User: A glutamine on my target, the tRNA(Arg) A34 adenosine deaminase TadA from Cyclonatronum, sits amid a cluster of minibinder side chains. How is the interface arranged around it?

Target: MTSTRNSTADNSLESGHPYSAHMQQLIQAAKAAGTPYASMLLNEAGDVVVQNVNTVKQQCDPTAHAEMNTIRQAAAKLGRVNLSGCHLITTCEPCPMCAAAAFWSNISKVTFGLSIAGITAAGHRQIPIKADDILRHSKAKAEVEGGLLADEVRKIFP

Starting binder: VSVMEYFKRRRERAQGRLVELSEEDFDQFAREYKRLRAKLKKGTLSPEDRQDLIYALQFIAQVLSPEDAERLAQ

Here is the predicted structure of the unmutated complex.
């Protein structure tokens, strides 16, 4: 029963969290871009490899979620398909598509702000499948933590 | 060269580092970005405007300083 995963989204984590500054940076980029969805990938040393926002409308690509853009660009930048040791930080819990991309790329850790349940409660359509329901099948034993600045992320939704 | 192609080149030269914008550059970026967003809302983006909007979003996401991002969001 006991797991290192923290997938609950009903708790808002505050400014003392080690990654609160990263999440605030994503929230600022999301606001500036006119979308609630922003993501970044950190390498093993904690350096930002790449950061992106949702570009679905702008690219006319229904798969161009912030996480998808980030995973694709990080793999290209690093020259490898295996992103083991990398940490995905994202404003919103990855949808099933993005969680599966994180699975296939072997990302070691996922930290998100507002959960799928929280987005749904705010009146926005989501597939009701938790990112951890997918990532727990990873042999990389990906850590999943949610709720980081969730209340602040919630405020950038219309 | 379009306004957003100028900023695309700035982003490429930055190689992942944050870019601090002069007031003139910030004003130019913000004006053009808001123009492009208005066209997106109306559904009147040309293919060229769509490409420029993508360049703008890449700049915002990848190299715009947190201070300038906050200013732009207002």
């Amino acid at each position: 029963m006991t797991s290192t995963r923290n997938s609950t989204a009903d708790n808002s984590l505050e400014s003392g969290h080690p990654y609160s500054a990263h999440m605030q940076q994503l929230i600022q980029a999301a606001k500036a871009a006119g979308t609630p969805y922003a993501s970044m990938l950190l390498n093993e040393a904690g350096d930002v490899v790449v950061q992106n926002v949702n570009t679905v409308k702008q690219q006319c690509d229904p798969t161009a979620h912030a996480e998808m853009n980030t995973i694709r660009q990080a793999a290209a930048k690093l020259g490898r398909v295996n992103l083991s040791g990398c940490h995905l930080i994202t404003t919103c819990e990855p949808c099933p598509m993005c969680a599966a991309a994180a699975f296939w790329s072997n990302i070691s850790k996922v930290t998100f702000g507002l959960s799928i349940a929280g987005i749904t409660a705010a009146g926005h359509r989501q597939i009701p499948i938790k990112a951890d329901d997918i990532l727990r099948h990873s042999k990389a034993k990906a850590e999943v933590e949610g709720g980081l600045l969730a209340d602040e992320v919630r405020k950038i939704f219309p | 060269v379009s306004v957003m192609e100028y900023f695309k080149r700035r982003r490429e030269r930055a190689q992942g580092r944050l870019v601090e914008l002069s007031e003139e550059d910030f004003d130019q970026f913000a004006r053009e970005y808001k123009r492009l967003r208005a066209k997106l809302k109306k559904g009147t983006l040309s293919p060229e405007d769509r490409q420029d909007l993508i360049y703008a979003l890449q700049f915002i996401a990848q190299v715009l300083s947190p201070e300038d991002a906050e200013r732009l969001a207002q």

Expert: That residue is the target's Q58, contacted by L40 on binder helix 2 and by R50, L53, I54 and L57 on helix 3. The target's A32 and A33 form another patch, where binder Y33 hydrogen-bonds to the backbone and I60 rests against the alanines. Binder helix 4 lies along target Q28, K31 and A32. All structures and binding effects here come from computed models of the complex, not from measurements. Each step mutates the baseline, the best design so far.

User: What happens with I54L, L57Q and I60H in helix 3, plus E70K in helix 4?

Expert: A large predicted loss, so the baseline stays. Binder I54, L57 and I60 cover target Q58, Q59, A32 and A33, while E70 only grazes Q28. The variant cannot be placed reliably. Polar replacements may spoil the helix's nonpolar face, but no single mutation can be blamed.

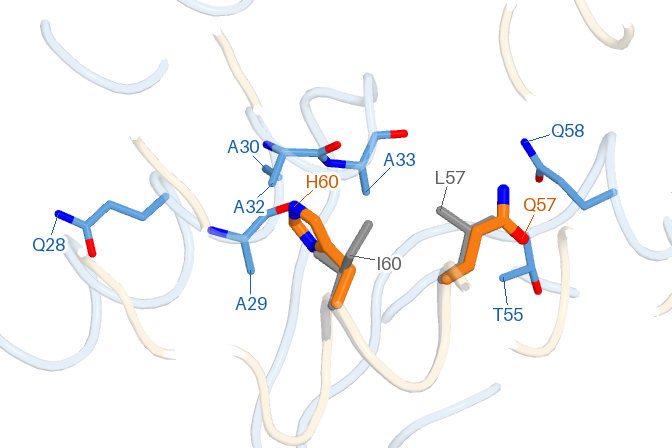
L57Q and I60H are overlaid on the earlier pose near target A32, A33 and Q58, with old side chains gray, new ones orange and target residues blue. In every panel, a dashed line is a polar contact in that particular model; the text follows the consensus of the predictions, so the two can differ.

User: What about L72P in helix 4?

Expert: It is predicted to impair binding severely and is dropped. Binder L72 rests against target A32, whereas the proline variant has no dependable docking. Proline lacks a backbone amide hydrogen and may distort the end of the helix.

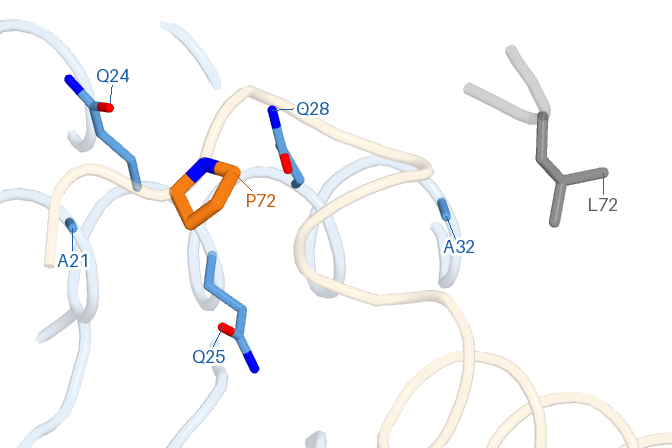
L72P is overlaid on the earlier pose beside target Q25, Q28 and A32.

User: And L72M?

Expert: That is predicted to be neutral, so leucine stays. Methionine, also nonpolar and comfortable in a helix, preserves the contact with target A32. Elsewhere, binder L57 gains target V53, while Y33 loses its packing against A32.

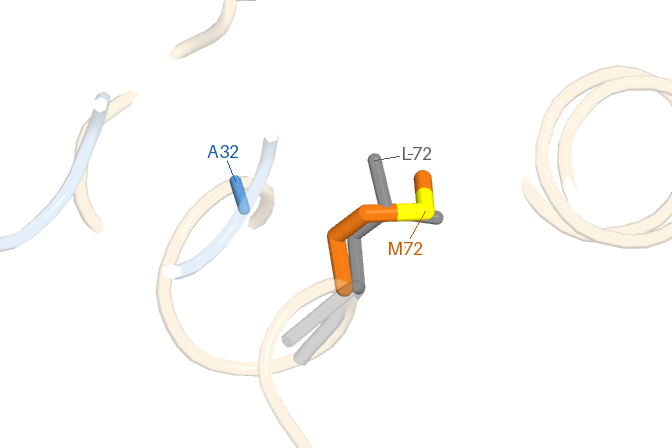
L72M is shown by target A32, with the old binder overlaid on the new pose.

User: What does A69M do, in the same helix?

Expert: It brings a predicted gain and joins the baseline. Alanine reaches only target Q28, while methionine extends across Q28, A29 and A32. Covering these small nonpolar residues plausibly outweighs the packing lost by binder Y33 and L72 against target A32, and by A61 against V53. Binder L57 also picks up V53.

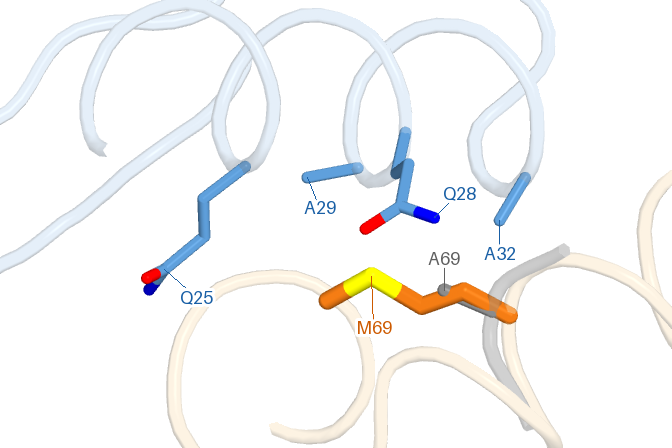
A69M is shown with target Q25, Q28, A29 and A32.

User: How about L57Y with P66M, in helices 3 and 4?

Expert: This variant is expected to be a weaker binder and is set aside. Tyrosine keeps leucine's contacts with target A33, V53 and Q58, adds T55, and hydrogen-bonds to Q58 and the A33 backbone. Methionine lies against target Q25 and Q28, where proline only brushes Q28. These richer contacts do not explain the loss.

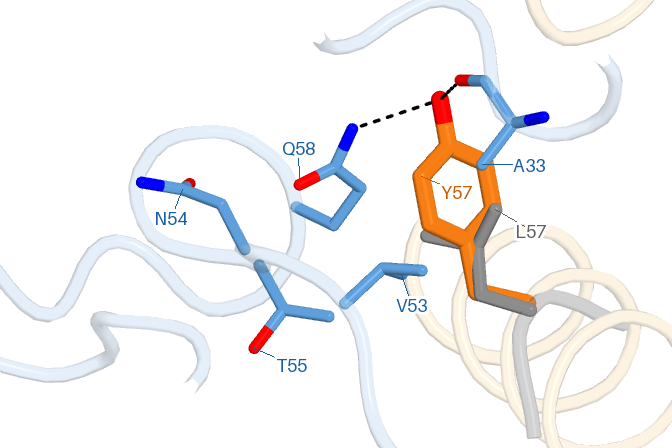
L57Y is shown among target A33, V53, T55 and Q58.

User: What follows from A61W in helix 3?

Expert: It is predicted to be strongly deleterious, so alanine stays. Binder A61 sits against target N52, with its backbone hydrogen-bonded to Q51. The tryptophan variant yields no trustworthy arrangement, perhaps because such a close approach leaves no room for its rings.

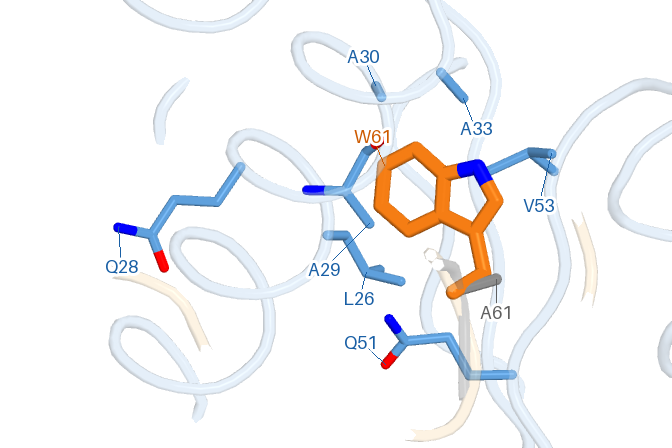
A61W is overlaid on the earlier pose near target A29, Q51 and V53.

User: And L72W with A73I, at the end of helix 4?

Expert: The predicted loss is large, and neither is kept. In the baseline, L72 skims target A32 and A73 meets K31. The variant's placement is uncertain. Added bulk may crowd the target helix, though either mutation could be responsible.

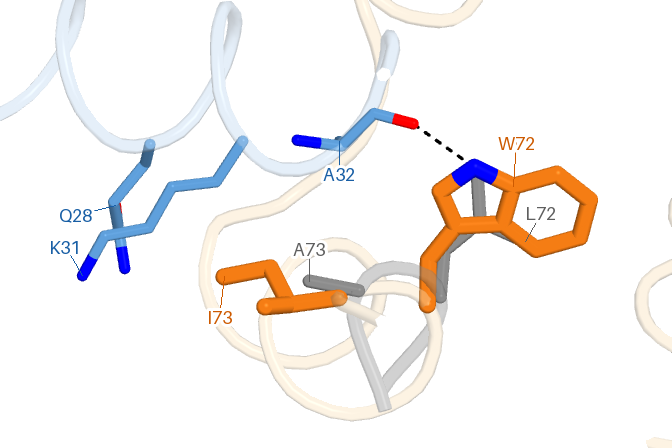
L72W and A73I are shown beside target Q28, K31 and A32.

User: What about L57I with A61Q?

Expert: The pair is predicted to impair binding and is discarded. Isoleucine keeps target A33 but loses V53 and Q58. Glutamine hydrogen-bonds to target Q51 and the A29 backbone and meets V53, but alanine's backbone bond and N52 contact disappear. Binder I60 also leaves target A32, suggesting that helix 3 sits less snugly.

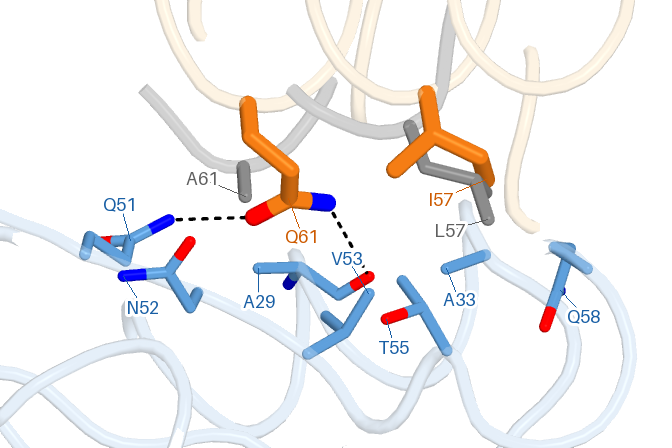
L57I and A61Q are shown with target A29, A33, Q51, V53 and Q58.

User: How does L40E in helix 2 fare?

Expert: It is predicted to improve binding and is carried forward. Leucine simply leans on target K57 and Q58, whereas glutamate accepts a hydrogen bond from Q58, which probably suits this polar spot better. Binder R37 also gains a bond to the target's A33 backbone, although R50 loses its bond to the Q58 backbone and L57 leaves V53.

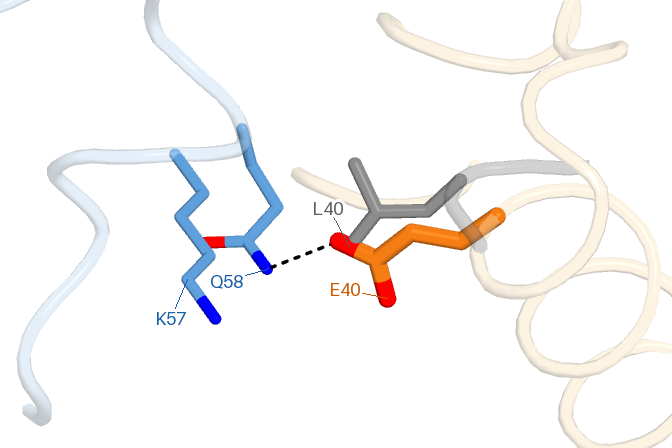
L40E is shown next to target K57 and Q58.

User: And L18P in a loop, with R37M in helix 2?

Expert: Together they give a predicted gain, and both enter the baseline. Position 18 has no lasting target contact either way. Methionine gives up arginine's bond to the target's A33 backbone and hardly reaches that residue, while binder E40 settles against Q58. The contacts explain little, and the credit cannot be divided.

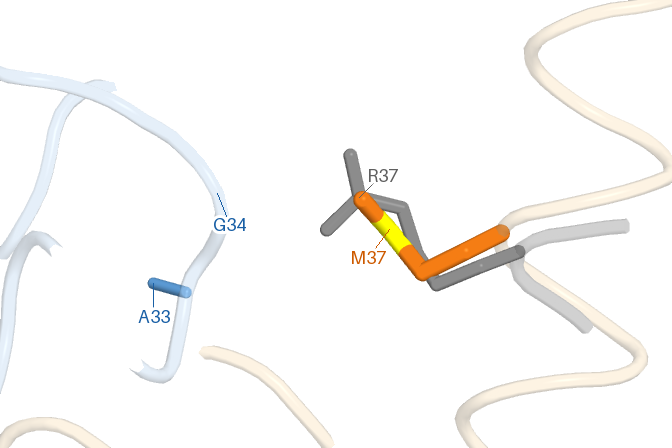
R37M is shown near target A33 and G34.

User: What does E48Q in helix 3 change?

Expert: Predicted binding is essentially unchanged, so E48 stays. Neither side chain engages the target consistently, which may be why removing the charge matters little.

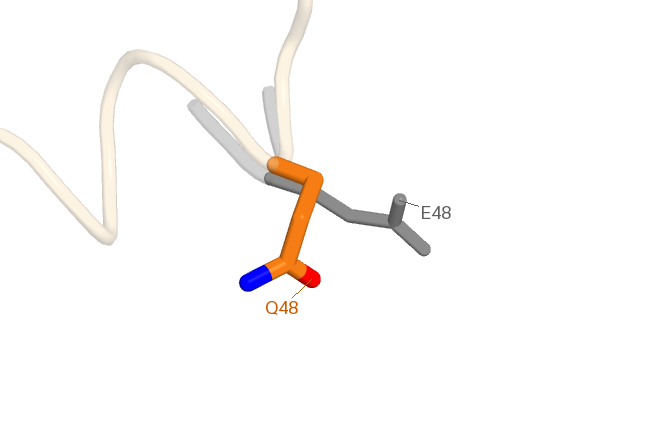
E48Q is shown with no target residue close enough to draw.

User: How about L57S with P66Y?

Expert: This design is expected to be a much weaker binder and is not kept. Leucine contacts target A33, T55 and Q58 in this baseline, while little serine only skims V53, T55 and Q58. Hydrogen bonds from binder Y33 to target A32 and between E40 and Q58 also vanish. Tyrosine reaches target Q25 and Q28, but the centre of the interface appears to loosen.

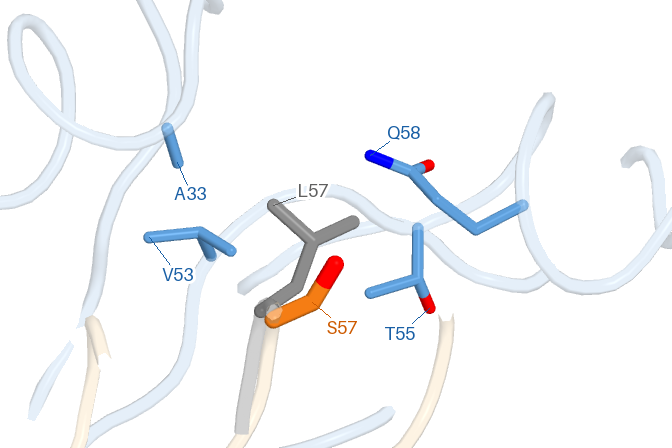
L57S is shown among target A33, V53, T55 and Q58.

User: What about E40D?

Expert: The step is predicted to be neutral, leaving glutamate in place. The shorter aspartate still hydrogen-bonds to target Q58, but shifts its packing to K57, adding a salt bridge and a backbone hydrogen bond there. Either acid seems to serve, possibly because both bond to Q58.

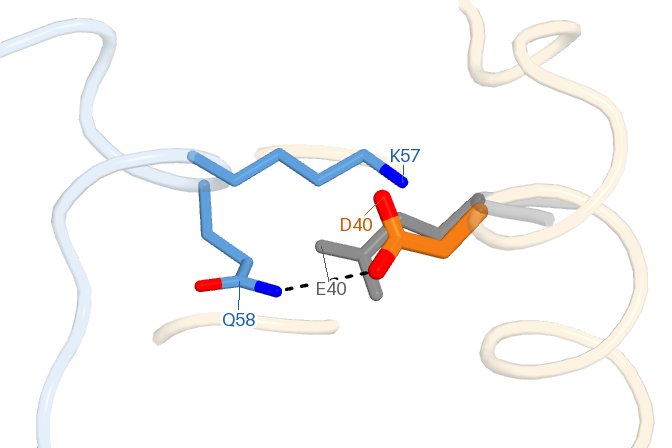
E40D is shown beside target K57 and Q58.

User: And A61P?

Expert: A predicted loss, so the baseline holds. Proline retains the backbone bond to target Q51 and the N52 contact, and also presses against Q51. However, binder R50 loses its hold on target K57 and C60, and I60 leaves A33. Proline may bend helix 3 enough to disturb them.

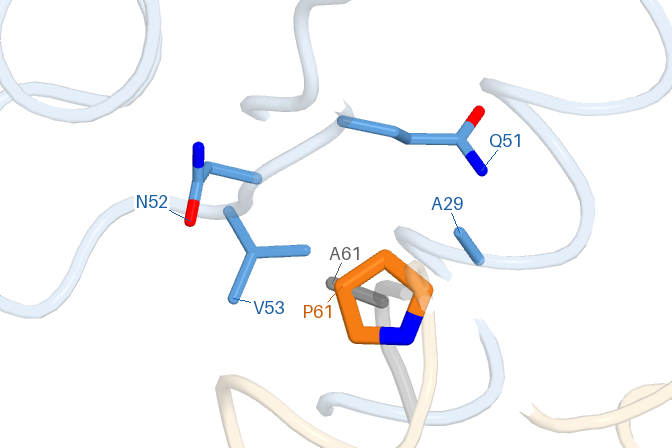
A61P is shown with target A29, Q51, N52 and V53.

User: What happens with S2T and L64M in loops, K8A in helix 1, and P66L in helix 4?

Expert: The combination is predicted to be beneficial and becomes the baseline. Positions 2, 8 and 64 have no persistent target contact before or after. Leucine at 66 lies against target Q25 and Q28, extending proline's marginal touch. That may help, but it is not tested alone, and methionine and tyrosine make the same contacts in losing variants that also change L57.

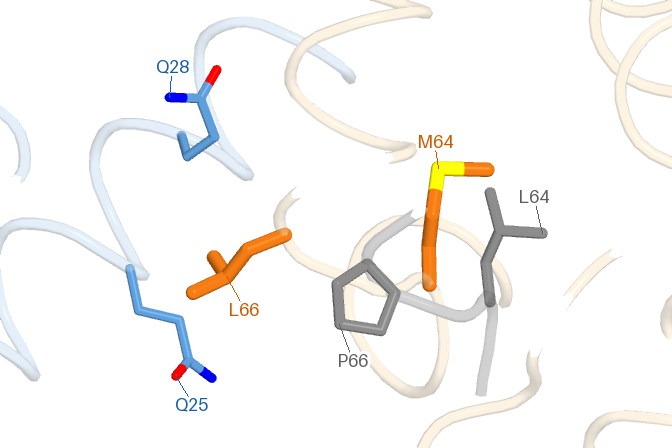
P66L and L64M are shown with target Q25 and Q28.

User: What about Y33V, I54S, A61S and L66I together?

Expert: They are predicted to impair binding greatly, and none is adopted. The baseline residues contact target A32 and A33, Q58 and Q59, the Q51 to V53 strand, and Q25 and Q28, respectively. With so much altered and no credible placement of the variant, the cause is unresolved.

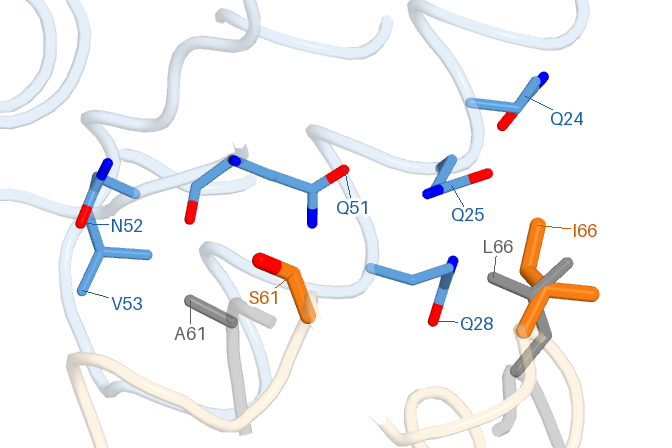
A61S and L66I are shown near target Q25, Q28, Q51, N52 and V53.

User: How does L57K do alone?

Expert: It produces a large predicted loss, so leucine stays. Lysine still meets target Q58 and adds V53, but trades packing against A33 for a bond to its backbone. Binder E40 loses its packing against Q58, and R50 its bond to the target's K57 backbone. Partly burying a charge probably costs more than the new bond repays.

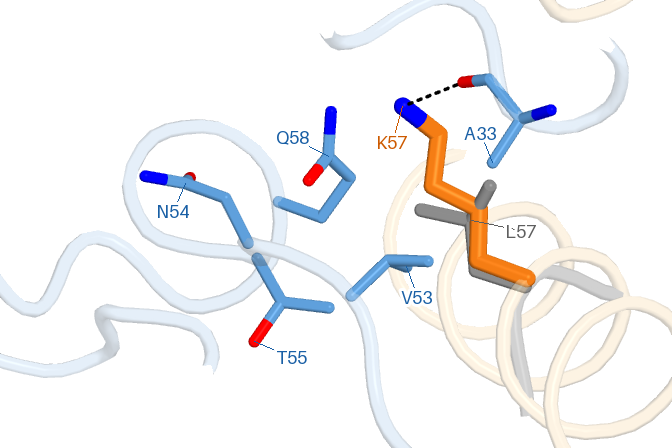
L57K is shown among target A33, V53, T55 and Q58.

User: And Y33F with L57Q?

Expert: This pair is predicted to be highly deleterious and is left out. Phenylalanine touches target A33 but lacks tyrosine's hydroxyl, so the bonds to the A32 and A33 backbone go. Glutamine bonds to target Q58 and the A33 backbone but loses leucine's packing against A33, and binder E40 disengages from Q58. Either mutation could contribute.

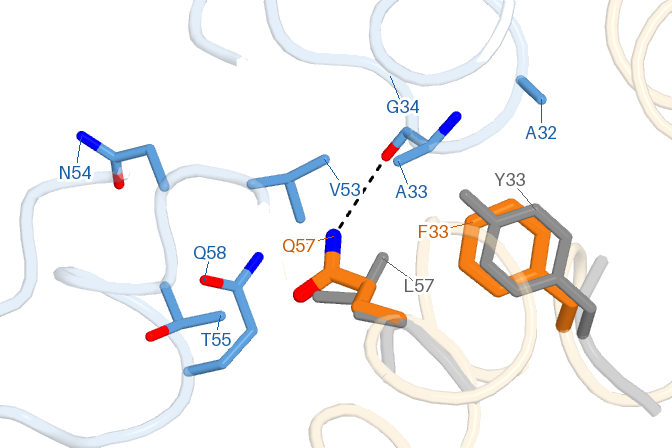
Y33F and L57Q are shown with target A32, A33, V53 and Q58.

User: Which design is best overall?

Expert: The one carrying S2T, K8A, L18P, R37M, L40E, L64M, P66L and A69M. It is expected to be a much stronger binder than the start, and its interface is modelled with confidence.

Final binder: VTVMEYFARRRERAQGRPVELSEEDFDQFAREYKRLMAKEKKGTLSPEDRQDLIYALQFIAQVMSLEDMERLAQ

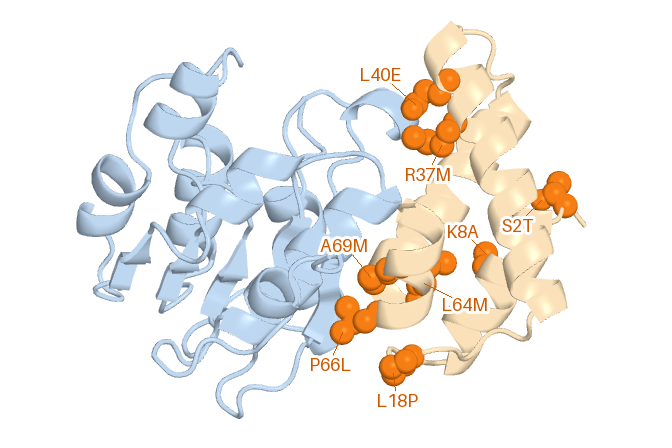
The final complex shows the target in pale blue and the binder in pale orange, with side chains that differ from the start as orange spheres.

User: What does this target want from a binder?

Expert: The predictions favor surrounding target Q58 with the binder's nonpolar L53, I54 and L57, flanked by R50 and a hydrogen-bonding acid at 40. At the target's alanine patch, they favor keeping Y33 for backbone bonds and I60 for packing, with a long nonpolar methionine at 69. Small A61 fits against the target strand, while Q62, never varied, bonds to target N52 and Q73. Leucine at 66 may add useful coverage, and leucine or methionine serves at 72.

They disfavor proline at 61 or 72, tryptophan at 61 and lysine at 57. Every variant replacing L57 fares worse, though most carry other mutations too, so extra hydrogen bonds there appear to be a poor trade for leucine's fit.